# Interface mutations in a minibinder against Desulfovibrio GrdX

Target, the GrdX protein from Desulfovibrio: MAGRAILITNNPSFPSRVPAGVDVLLLDGGARDALTMARDRVHQGWRLANHPLYGNFRPHQQPYRSLLLLPPSPSGTVDSDSLHFLEEALQLYQSPAAKVRQSLPGDLPEAMRRDCALLDCELLKATLESLH

Starting minibinder: QSLAAFVAEKGELSLDVVVEYSVENFKEVNKEFGGDLSVDDFEERQRARLRASPELRAALAAGDVDAASNVADDVSFLIKLELLRESE

Modelled complex:
Amino acid sequence: MAGRAILITNNPSFPSRVPAGVDVLLLDGGARDALTMARDRVHQGWRLANHPLYGNFRPHQQPYRSLLLLPPSPSGTVDSDSLHFLEEALQLYQSPAAKVRQSLPGDLPEAMRRDCALLDCELLKATLESLH
Amino acid sequence: QSLAAFVAEKGELSLDVVVEYSVENFKEVNKEFGGDLSVDDFEERQRARLRASPELRAALAAGDVDAASNVADDVSFLIKLELLRESE
């Protein structure tokens, strides 16, 4: 693959768990912040490699989101599918109809936070392996 | 699929329908784990906890689909964490 992929994540377990060829951008924020940063990268021509609503979680359950982005094509065009998926995910995190606001990692008991971080890493494992 | 869609299709809001909703959603997530987690184990745990939940009982009595789905999804999430931990 040309160029390096980037994993935008608020999950601190990832920097030690990514394969060669993947850079990690670790955020000190909530899942919504990771989604927002990924959307900004898509506007710069990057493309999603995983679905932003993987795991079928509600925002209050899983505090971690990890978005894998492939580098822009030479044309630099914006990938409409990536943008659509991210806007849909952000709507879930912003919607007034959502009954429960997102949980931050610090909102959880420590043991549960660690389990959530591990779960997030396991859900991304196949996607990260498919980059080869 | 939302619980509301499941209830519309099944024509009732009951413990059995809520468990079935949870199991179908778990099957989709289980594909992301390569299909390695036990669906039967999930269903057994989900049903046991939902049967014992005063919050679910209240939601079912009120016909409150949103409250029922909130209880079901929170319990399902905890069971997913348990099954993952046990598989490691």
């Amino acid at each position: 693959m040309a160029g390096r992929a980037i994993l935008i994540t608020n999950n601190p377990s990832f920097p030690s768990r990514v394969p060669a060829g993947v850079d990690v951008l670790l955020l000190d924020g909530g899942a919504r912040d990771a989604l927002t940063m990924a959307r900004d990268r898509v506007h710069q021509g990057w493309r999603l490699a995983n679905h932003p609503l993987y795991g079928n979680f509600r925002p209050h359950q899983q505090p971690y989101r990890s978005l894998l982005l492939l580098p822009p094509s030479p044309s630099g065009t914006v990938d409409s599918d990536s943008l659509h998926f991210l806007e849909e995910a952000l709507q879930l995190y912003q919607s007034p109809a959502a009954k429960v606001r997102q949980s931050l990692p610090g909102d959880l008991p420590e043991a549960m936070r660690r389990d959530c971080a591990l779960l997030d890493c396991e859900l991304l494992k196949a996607t990260l392996e498919s980059l080869h | 699929q939302s619980l509301a869609a499941f209830v519309a299709e099944k024509g009732e809001l009951s413990l059995d329908v809520v468990v079935e909703y949870s199991v179908e959603n778990f099957k989709e997530v289980n594909k992301e784990f390569g299909g390695d987690l036990s669906v039967d184990d999930f269903e057994e745990r989900q049903r046991a906890r939902l049967r014992a939940s005063p919050e679910l009982r209240a939601a079912l009595a009120a016909g409150d689909v949103d409250a029922a789905s909130n209880v079901a999804d929170d319990v399902s999430f905890l069971i997913k964490l348990e099954l993952l931990r046990e598989s490691e």

All structures and effects on binding were computational predictions, and none was measured.

## 1. Phe33His

The first round replaced Phe33, which lay in binder helix 2 against target Leu119, Glu122 and Leu123, with histidine. The variant was predicted to perform worse than the starting design, which remained the working design. It could not be placed reliably on the target, but a polar ring probably suited the two leucines poorly.

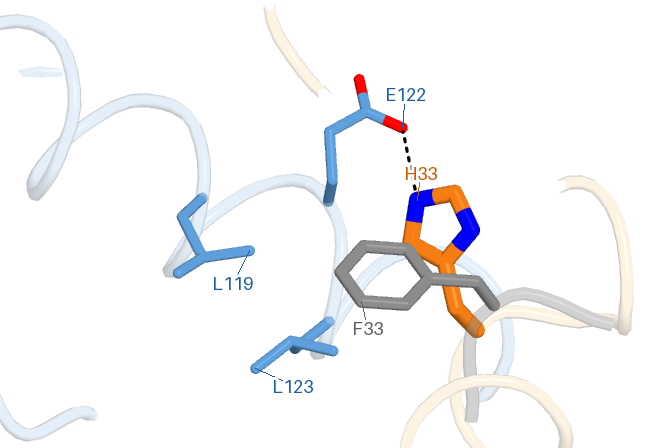
Phe33His beside target Leu119, Glu122 and Leu123, with the old side chain gray, the new one orange and target residues blue. Here and below, any dashes link polar atoms that lie close in one sampled model; a bond that most other predictions lack is treated as absent in the text.

## 2. Val29Tyr and Asp74Glu

Two binder residues changed together: Val29, which touched target Gly55, and Asp74, which hydrogen-bonded from helix 5 to target His60 and Gln61. With Val29Tyr and Asp74Glu, affinity was expected to hold about steady, and neither was kept. Tyr29 additionally reached target Phe57 and Leu123, while Glu74 held His60 but lost Gln61. The mutations may each have been neutral or may have offset one another.

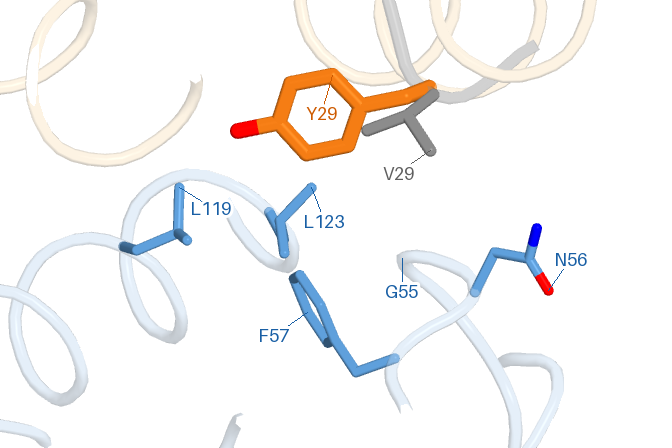
Val29Tyr with target Gly55, Phe57, Leu123 and neighboring residues.

## 3. Asp74Ser

Asp74Ser shortened the binder side chain that bonded to target His60 and Gln61 and removed its charge. The computed verdict was strongly detrimental, and Asp74 stayed. No dependable model of the complex emerged, although serine was plausibly too short to maintain both hydrogen bonds.

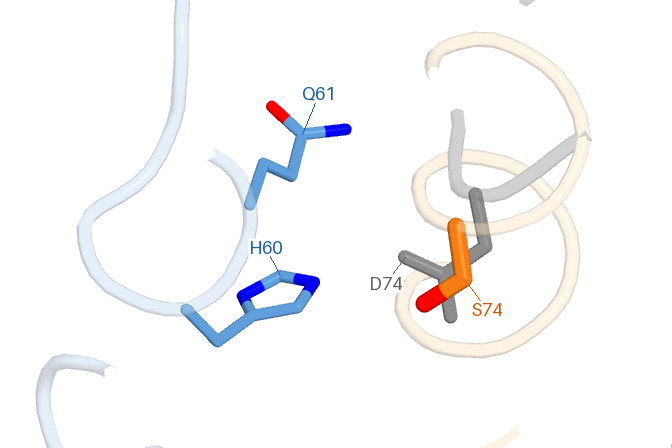
Asp74Ser with target His60 and Gln61.

## 4. Phe33Leu

Phe33Leu exchanged the binder's aromatic ring against target Leu119, Glu122 and Leu123 for a smaller, branched side chain. Here the mutation raised predicted binding greatly and entered the working design. Leu33 touched the same three residues, so the contacts alone did not explain the gain. Leucine may have fitted this helical surface more comfortably than a rigid ring.

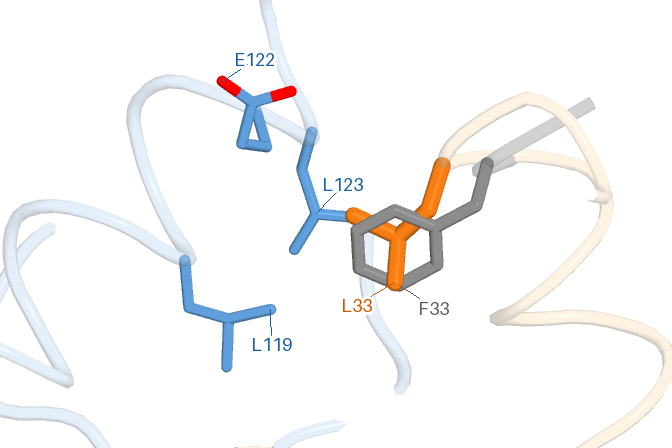
Phe33Leu with target Leu119, Glu122 and Leu123.

## 5. Leu81Val

Leu81, in binder helix 5, rested on target Asp115, Cys116 and Leu119. The binder bearing Leu81Val was modelled to engage the target less tightly than the working design and was set aside. Val81 reached only Asp115, suggesting that leucine's extra length supplied useful packing. Valine is also less favorable in helices.

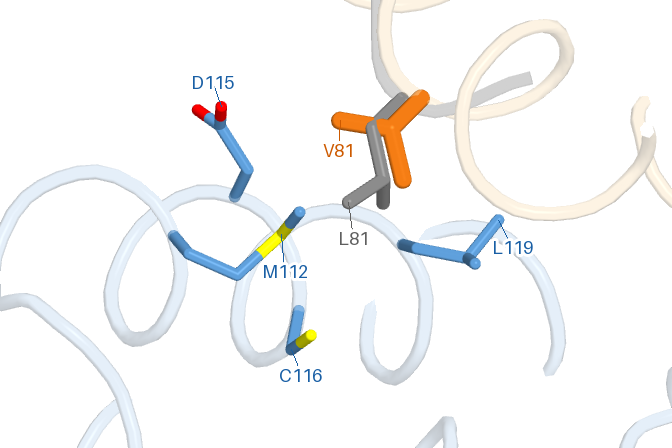
Leu81Val with target Met112, Asp115, Cys116 and Leu119.

## 6. Leu33Met

Leu33Met placed a longer, unbranched side chain where the binder met target Leu119, Glu122 and Leu123. Its predicted affinity came out behind that of the working design, so Leu33 remained. Methionine retained all three partners, leaving the loss unexplained by contacts, though its flexible chain may have cost more to immobilize.

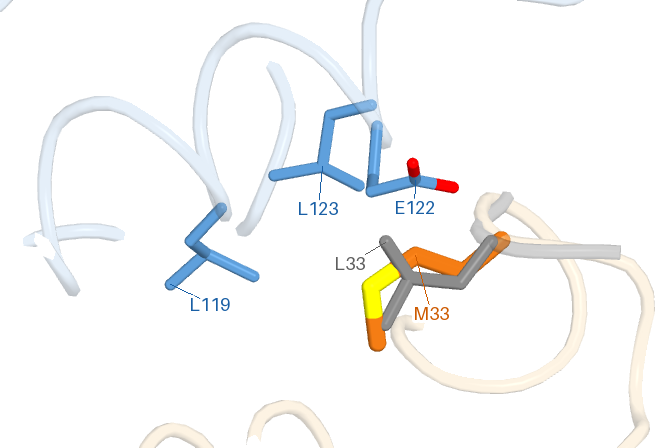
Leu33Met with target Leu119, Glu122 and Leu123.

## 7. Arg85Tyr

Arg85, late in binder helix 5, formed a salt bridge with target Asp115. The Arg85Tyr variant was predicted to perform far worse than the working design and was dropped. Tyrosine only grazed Asp115, and the loss of the charge pair was the likely cause.

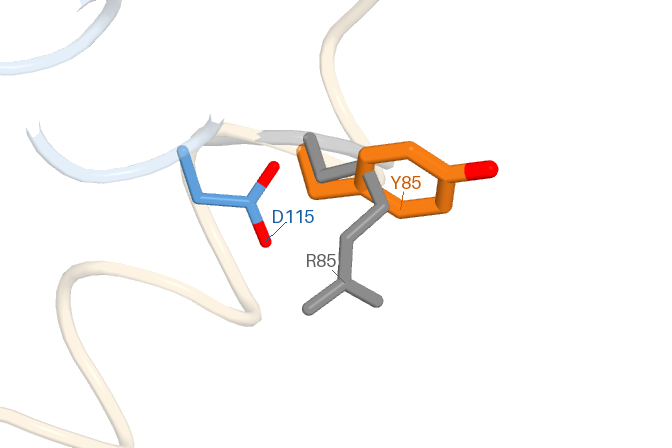
Arg85Tyr with target Asp115.

## 8. Asp74Ser

This round repeated Asp74Ser, now in the binder carrying Leu33, again replacing the partner of target His60 and Gln61. Affinity was predicted to fall sharply, and the aspartate was retained. Ser74 made scant contact with either residue, supporting the inference that it could not replace the carboxylate's hydrogen bonds.

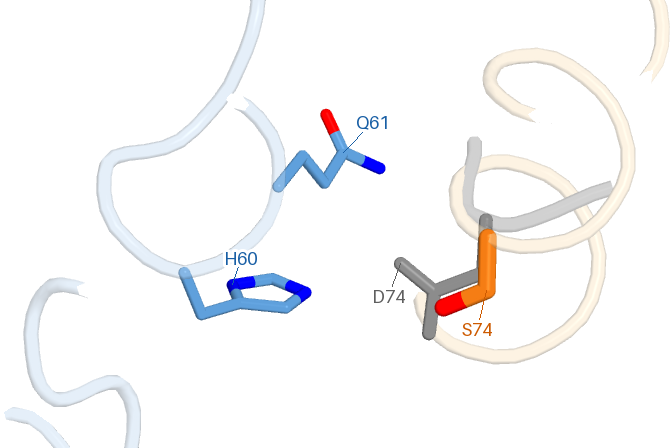
Asp74Ser beside target His60 and Gln61.

## 9. Phe77Trp

Phe77Trp enlarged a ring in binder helix 5 that nestled among target Phe57, Gln61, Gln62, Cys116 and Leu119. The prediction rated it highly detrimental, and Phe77 stayed. Trp77 picked up target Met112 but lost Gln62 and Leu119, probably because the larger ring had to sit differently. Binder Glu88 also no longer lay near the like-charged target Glu122, but any relief was evidently insufficient.

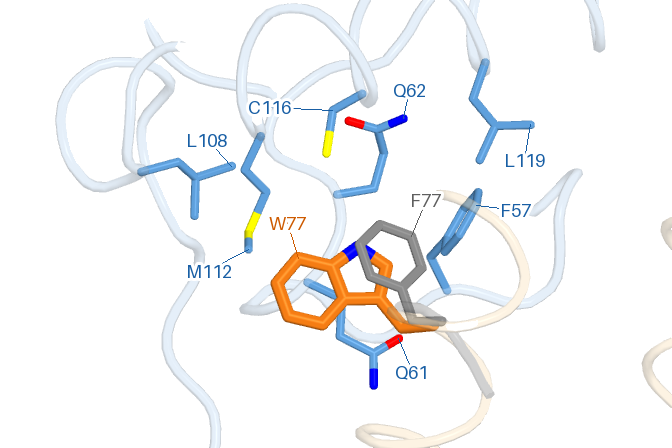
Phe77Trp amid target residues including Phe57, Gln61, Gln62, Met112, Cys116 and Leu119.

## 10. Leu33Ile and Asp73Ser

Leu33Ile altered the binder's contact with target Leu119, Glu122 and Leu123, while Asp73Ser removed a helix 5 carboxylate paired with target Arg58. Together they kept predicted binding roughly steady and were not adopted. Ile33 and binder Phe77 both lost touch with Leu119. Ser73 gave up the salt bridge but added a hydrogen bond to target Gln61, which may have compensated.

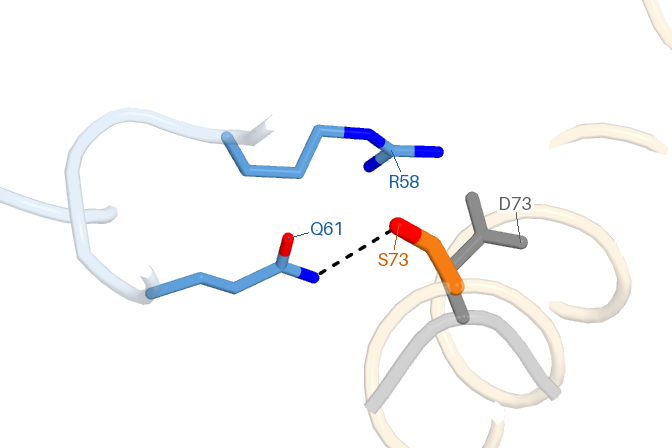
Asp73Ser with target Arg58 and Gln61.

## 11. Asp74Gln

Asp74Gln substituted a longer, neutral amide for the binder carboxylate bonded to target His60 and Gln61. This binder was predicted to engage the target far less tightly than the working design and was discarded. Gln74 merely brushed Gln61. Because the similarly sized glutamate had been tolerated, albeit alongside Val29Tyr, negative charge appeared to matter more than length.

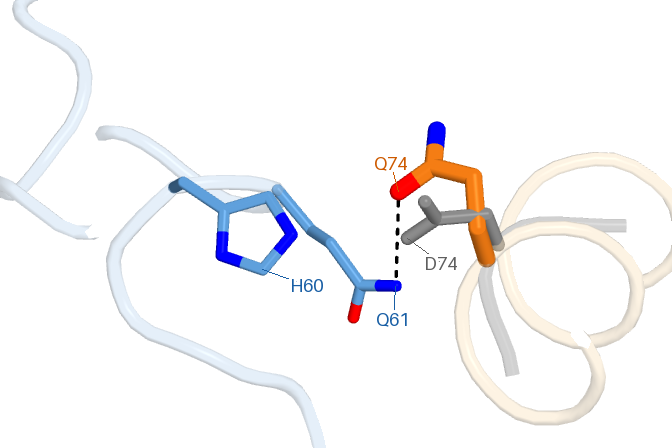
Asp74Gln with target His60 and Gln61.

## 12. Leu33Ser

Leu33Ser put a small polar group where the binder covered target Leu119, Glu122 and Leu123. Computed affinity came out far behind that of the working design, which kept Leu33. Ser33 touched only Glu122, and binder Phe77 and Glu88 lost their contacts with target Leu119 and Leu118, respectively. Lost hydrophobic packing probably outweighed new contacts elsewhere, including a salt bridge from binder Asp36 to target Lys125.

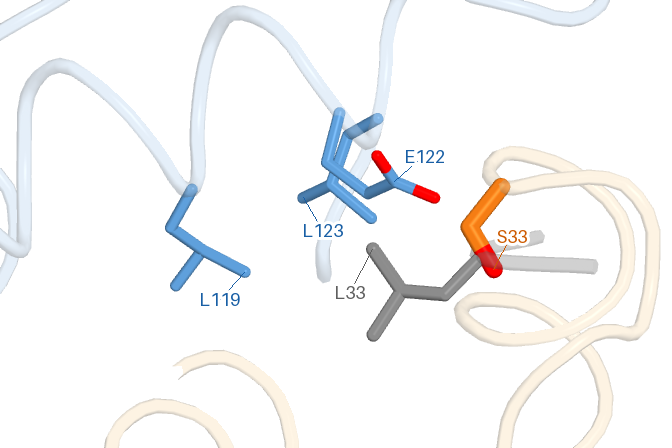
Leu33Ser with target Leu119, Glu122 and Leu123.

## 13. Leu81Tyr

Leu81Tyr introduced a bulky ring at the binder's contact with target Asp115, Cys116 and Leu119. In the prediction, the variant performed much worse than the working design, and it was not retained. Its position on the target was uncertain, so crowding by the ring remained only a plausible explanation.

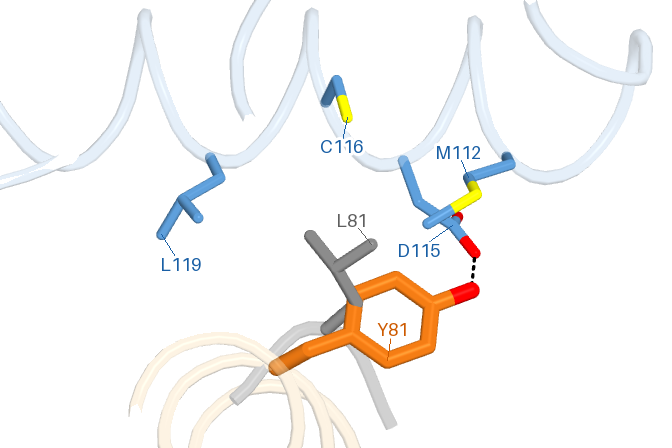
Leu81Tyr with target Met112, Asp115, Cys116 and Leu119.

## 14. Asn70Asp

Asn70, in binder helix 5, hydrogen-bonded to target Arg58. With Asn70Asp, affinity was expected to rise, and the mutation joined Leu33 in the working design. Asp70 formed a salt bridge with Arg58, so the gain likely came from adding a complementary charge with almost no change in shape.

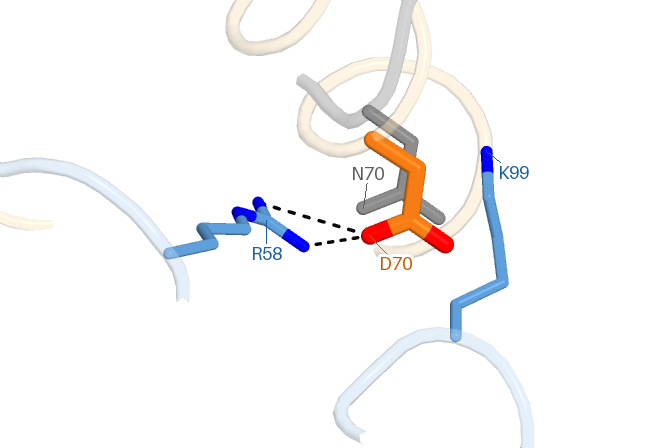
Asn70Asp with target Arg58 and Lys99.

## 15. Glu88Val

Glu88Val made the binder's last residue, which leaned on target Leu118, hydrophobic. The computed effect was inconsequential, and the working design was unchanged. Val88 also lay against Leu118, suggesting that this terminal contact gained little from a nonpolar side chain.

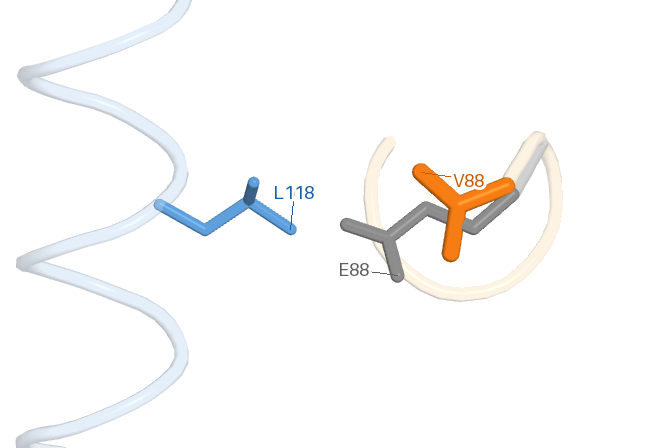
Glu88Val with target Leu118.

## 16. Asp36Lys and Glu88Gln

Asp36Lys reversed the charge of a binder loop residue with no stable target contact, and Glu88Gln neutralized the side chain beside target Leu118. Here the pair raised predicted binding, and both were carried forward. Lys36 formed a salt bridge with target Glu122, while Gln88 stayed against Leu118. Better charge complementarity around Glu122 was the likely reason, but neither mutation was tested alone.

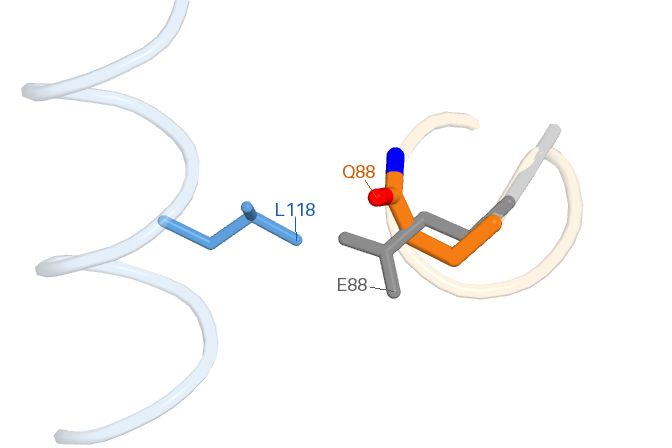
Glu88Gln with target Leu118.

## 17. Leu81Gly

Leu81Gly removed the binder side chain spanning target Asp115, Cys116 and Leu119. The resulting binder was modelled to hold the target less tightly than the working design, so Leu81 stayed. Gly81 scarcely reached Asp115. As with valine, lost packing probably contributed, and glycine may also have loosened the helix.

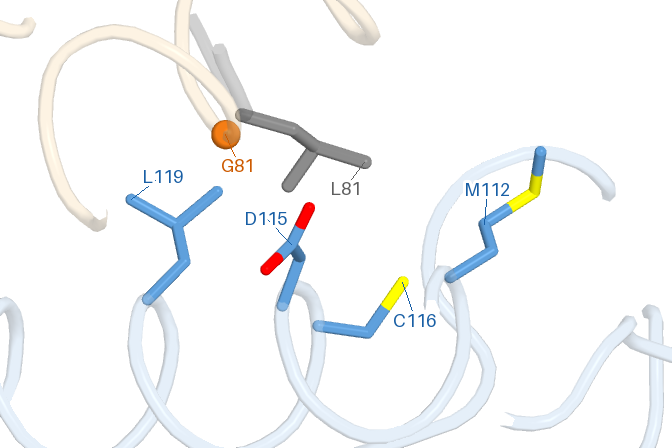
Leu81Gly with target Met112, Asp115, Cys116 and Leu119.

## 18. Asn25Arg and Glu32Gln

In binder helix 2, Asn25 lightly touched target Asn56, while Glu32 bonded to the backbone of target Gly55 and contacted Leu123. With Asn25Arg and Glu32Gln, predicted affinity came out about even with the working design, and neither was kept. Gln32 lost the Gly55 bond, whereas binder Arg25 and Glu28 gained hydrogen bonds to Asn56, possibly balancing that loss.

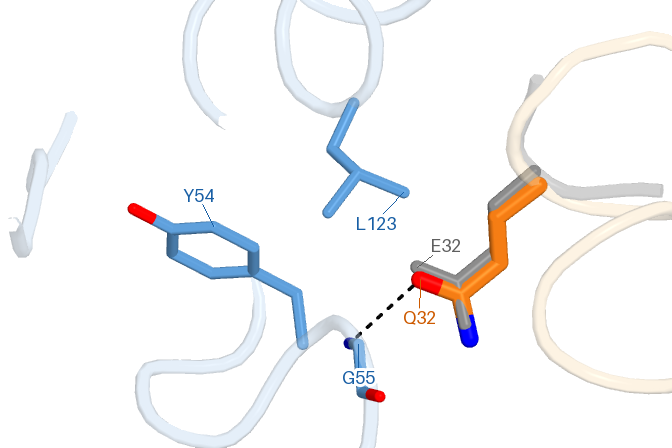
Glu32Gln with target Tyr54, Gly55 and Leu123.

## Final design and target preferences

The best design carried Phe33Leu, Asp36Lys, Asn70Asp and Glu88Gln. It ranked far above the start in predicted binding, and its interface was modelled with confidence.

Final sequence: QSLAAFVAEKGELSLDVVVEYSVENFKEVNKELGGKLSVDDFEERQRARLRASPELRAALAAGDVDAASDVADDVSFLIKLELLRESQ

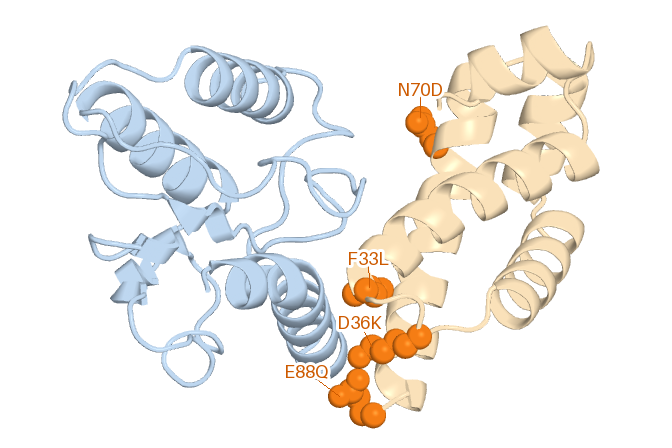
The final complex, with the target pale blue, the binder pale orange and side chains that differ from the start as orange spheres.

The predictions favored a binder that covered the target surface around Leu119 with closely sized hydrophobic side chains. At binder position 33, leucine outranked phenylalanine, histidine, methionine and serine, while isoleucine was tolerated in a paired change. Position 77 preferred phenylalanine to tryptophan, and position 81 preferred leucine to both smaller and larger replacements. Binder Leu84 shared this surface but was never varied.

Around that core, the predictions favored complementary polar groups: binder Asp74 for target His60 and Gln61, binder Arg85 for target Asp115, and binder Asp70 for target Arg58 and, in the final model, Lys99. Binder Lys36 opposite target Glu122 was favored in combination with Gln88. Binder positions 25, 29, 32, 73 and 88 appeared more permissive, mostly on evidence from paired mutations. The changes most strongly disfavored were removing the charge at 74 or 85, enlarging the side chain at 77 or 81, and placing a small polar residue at 33.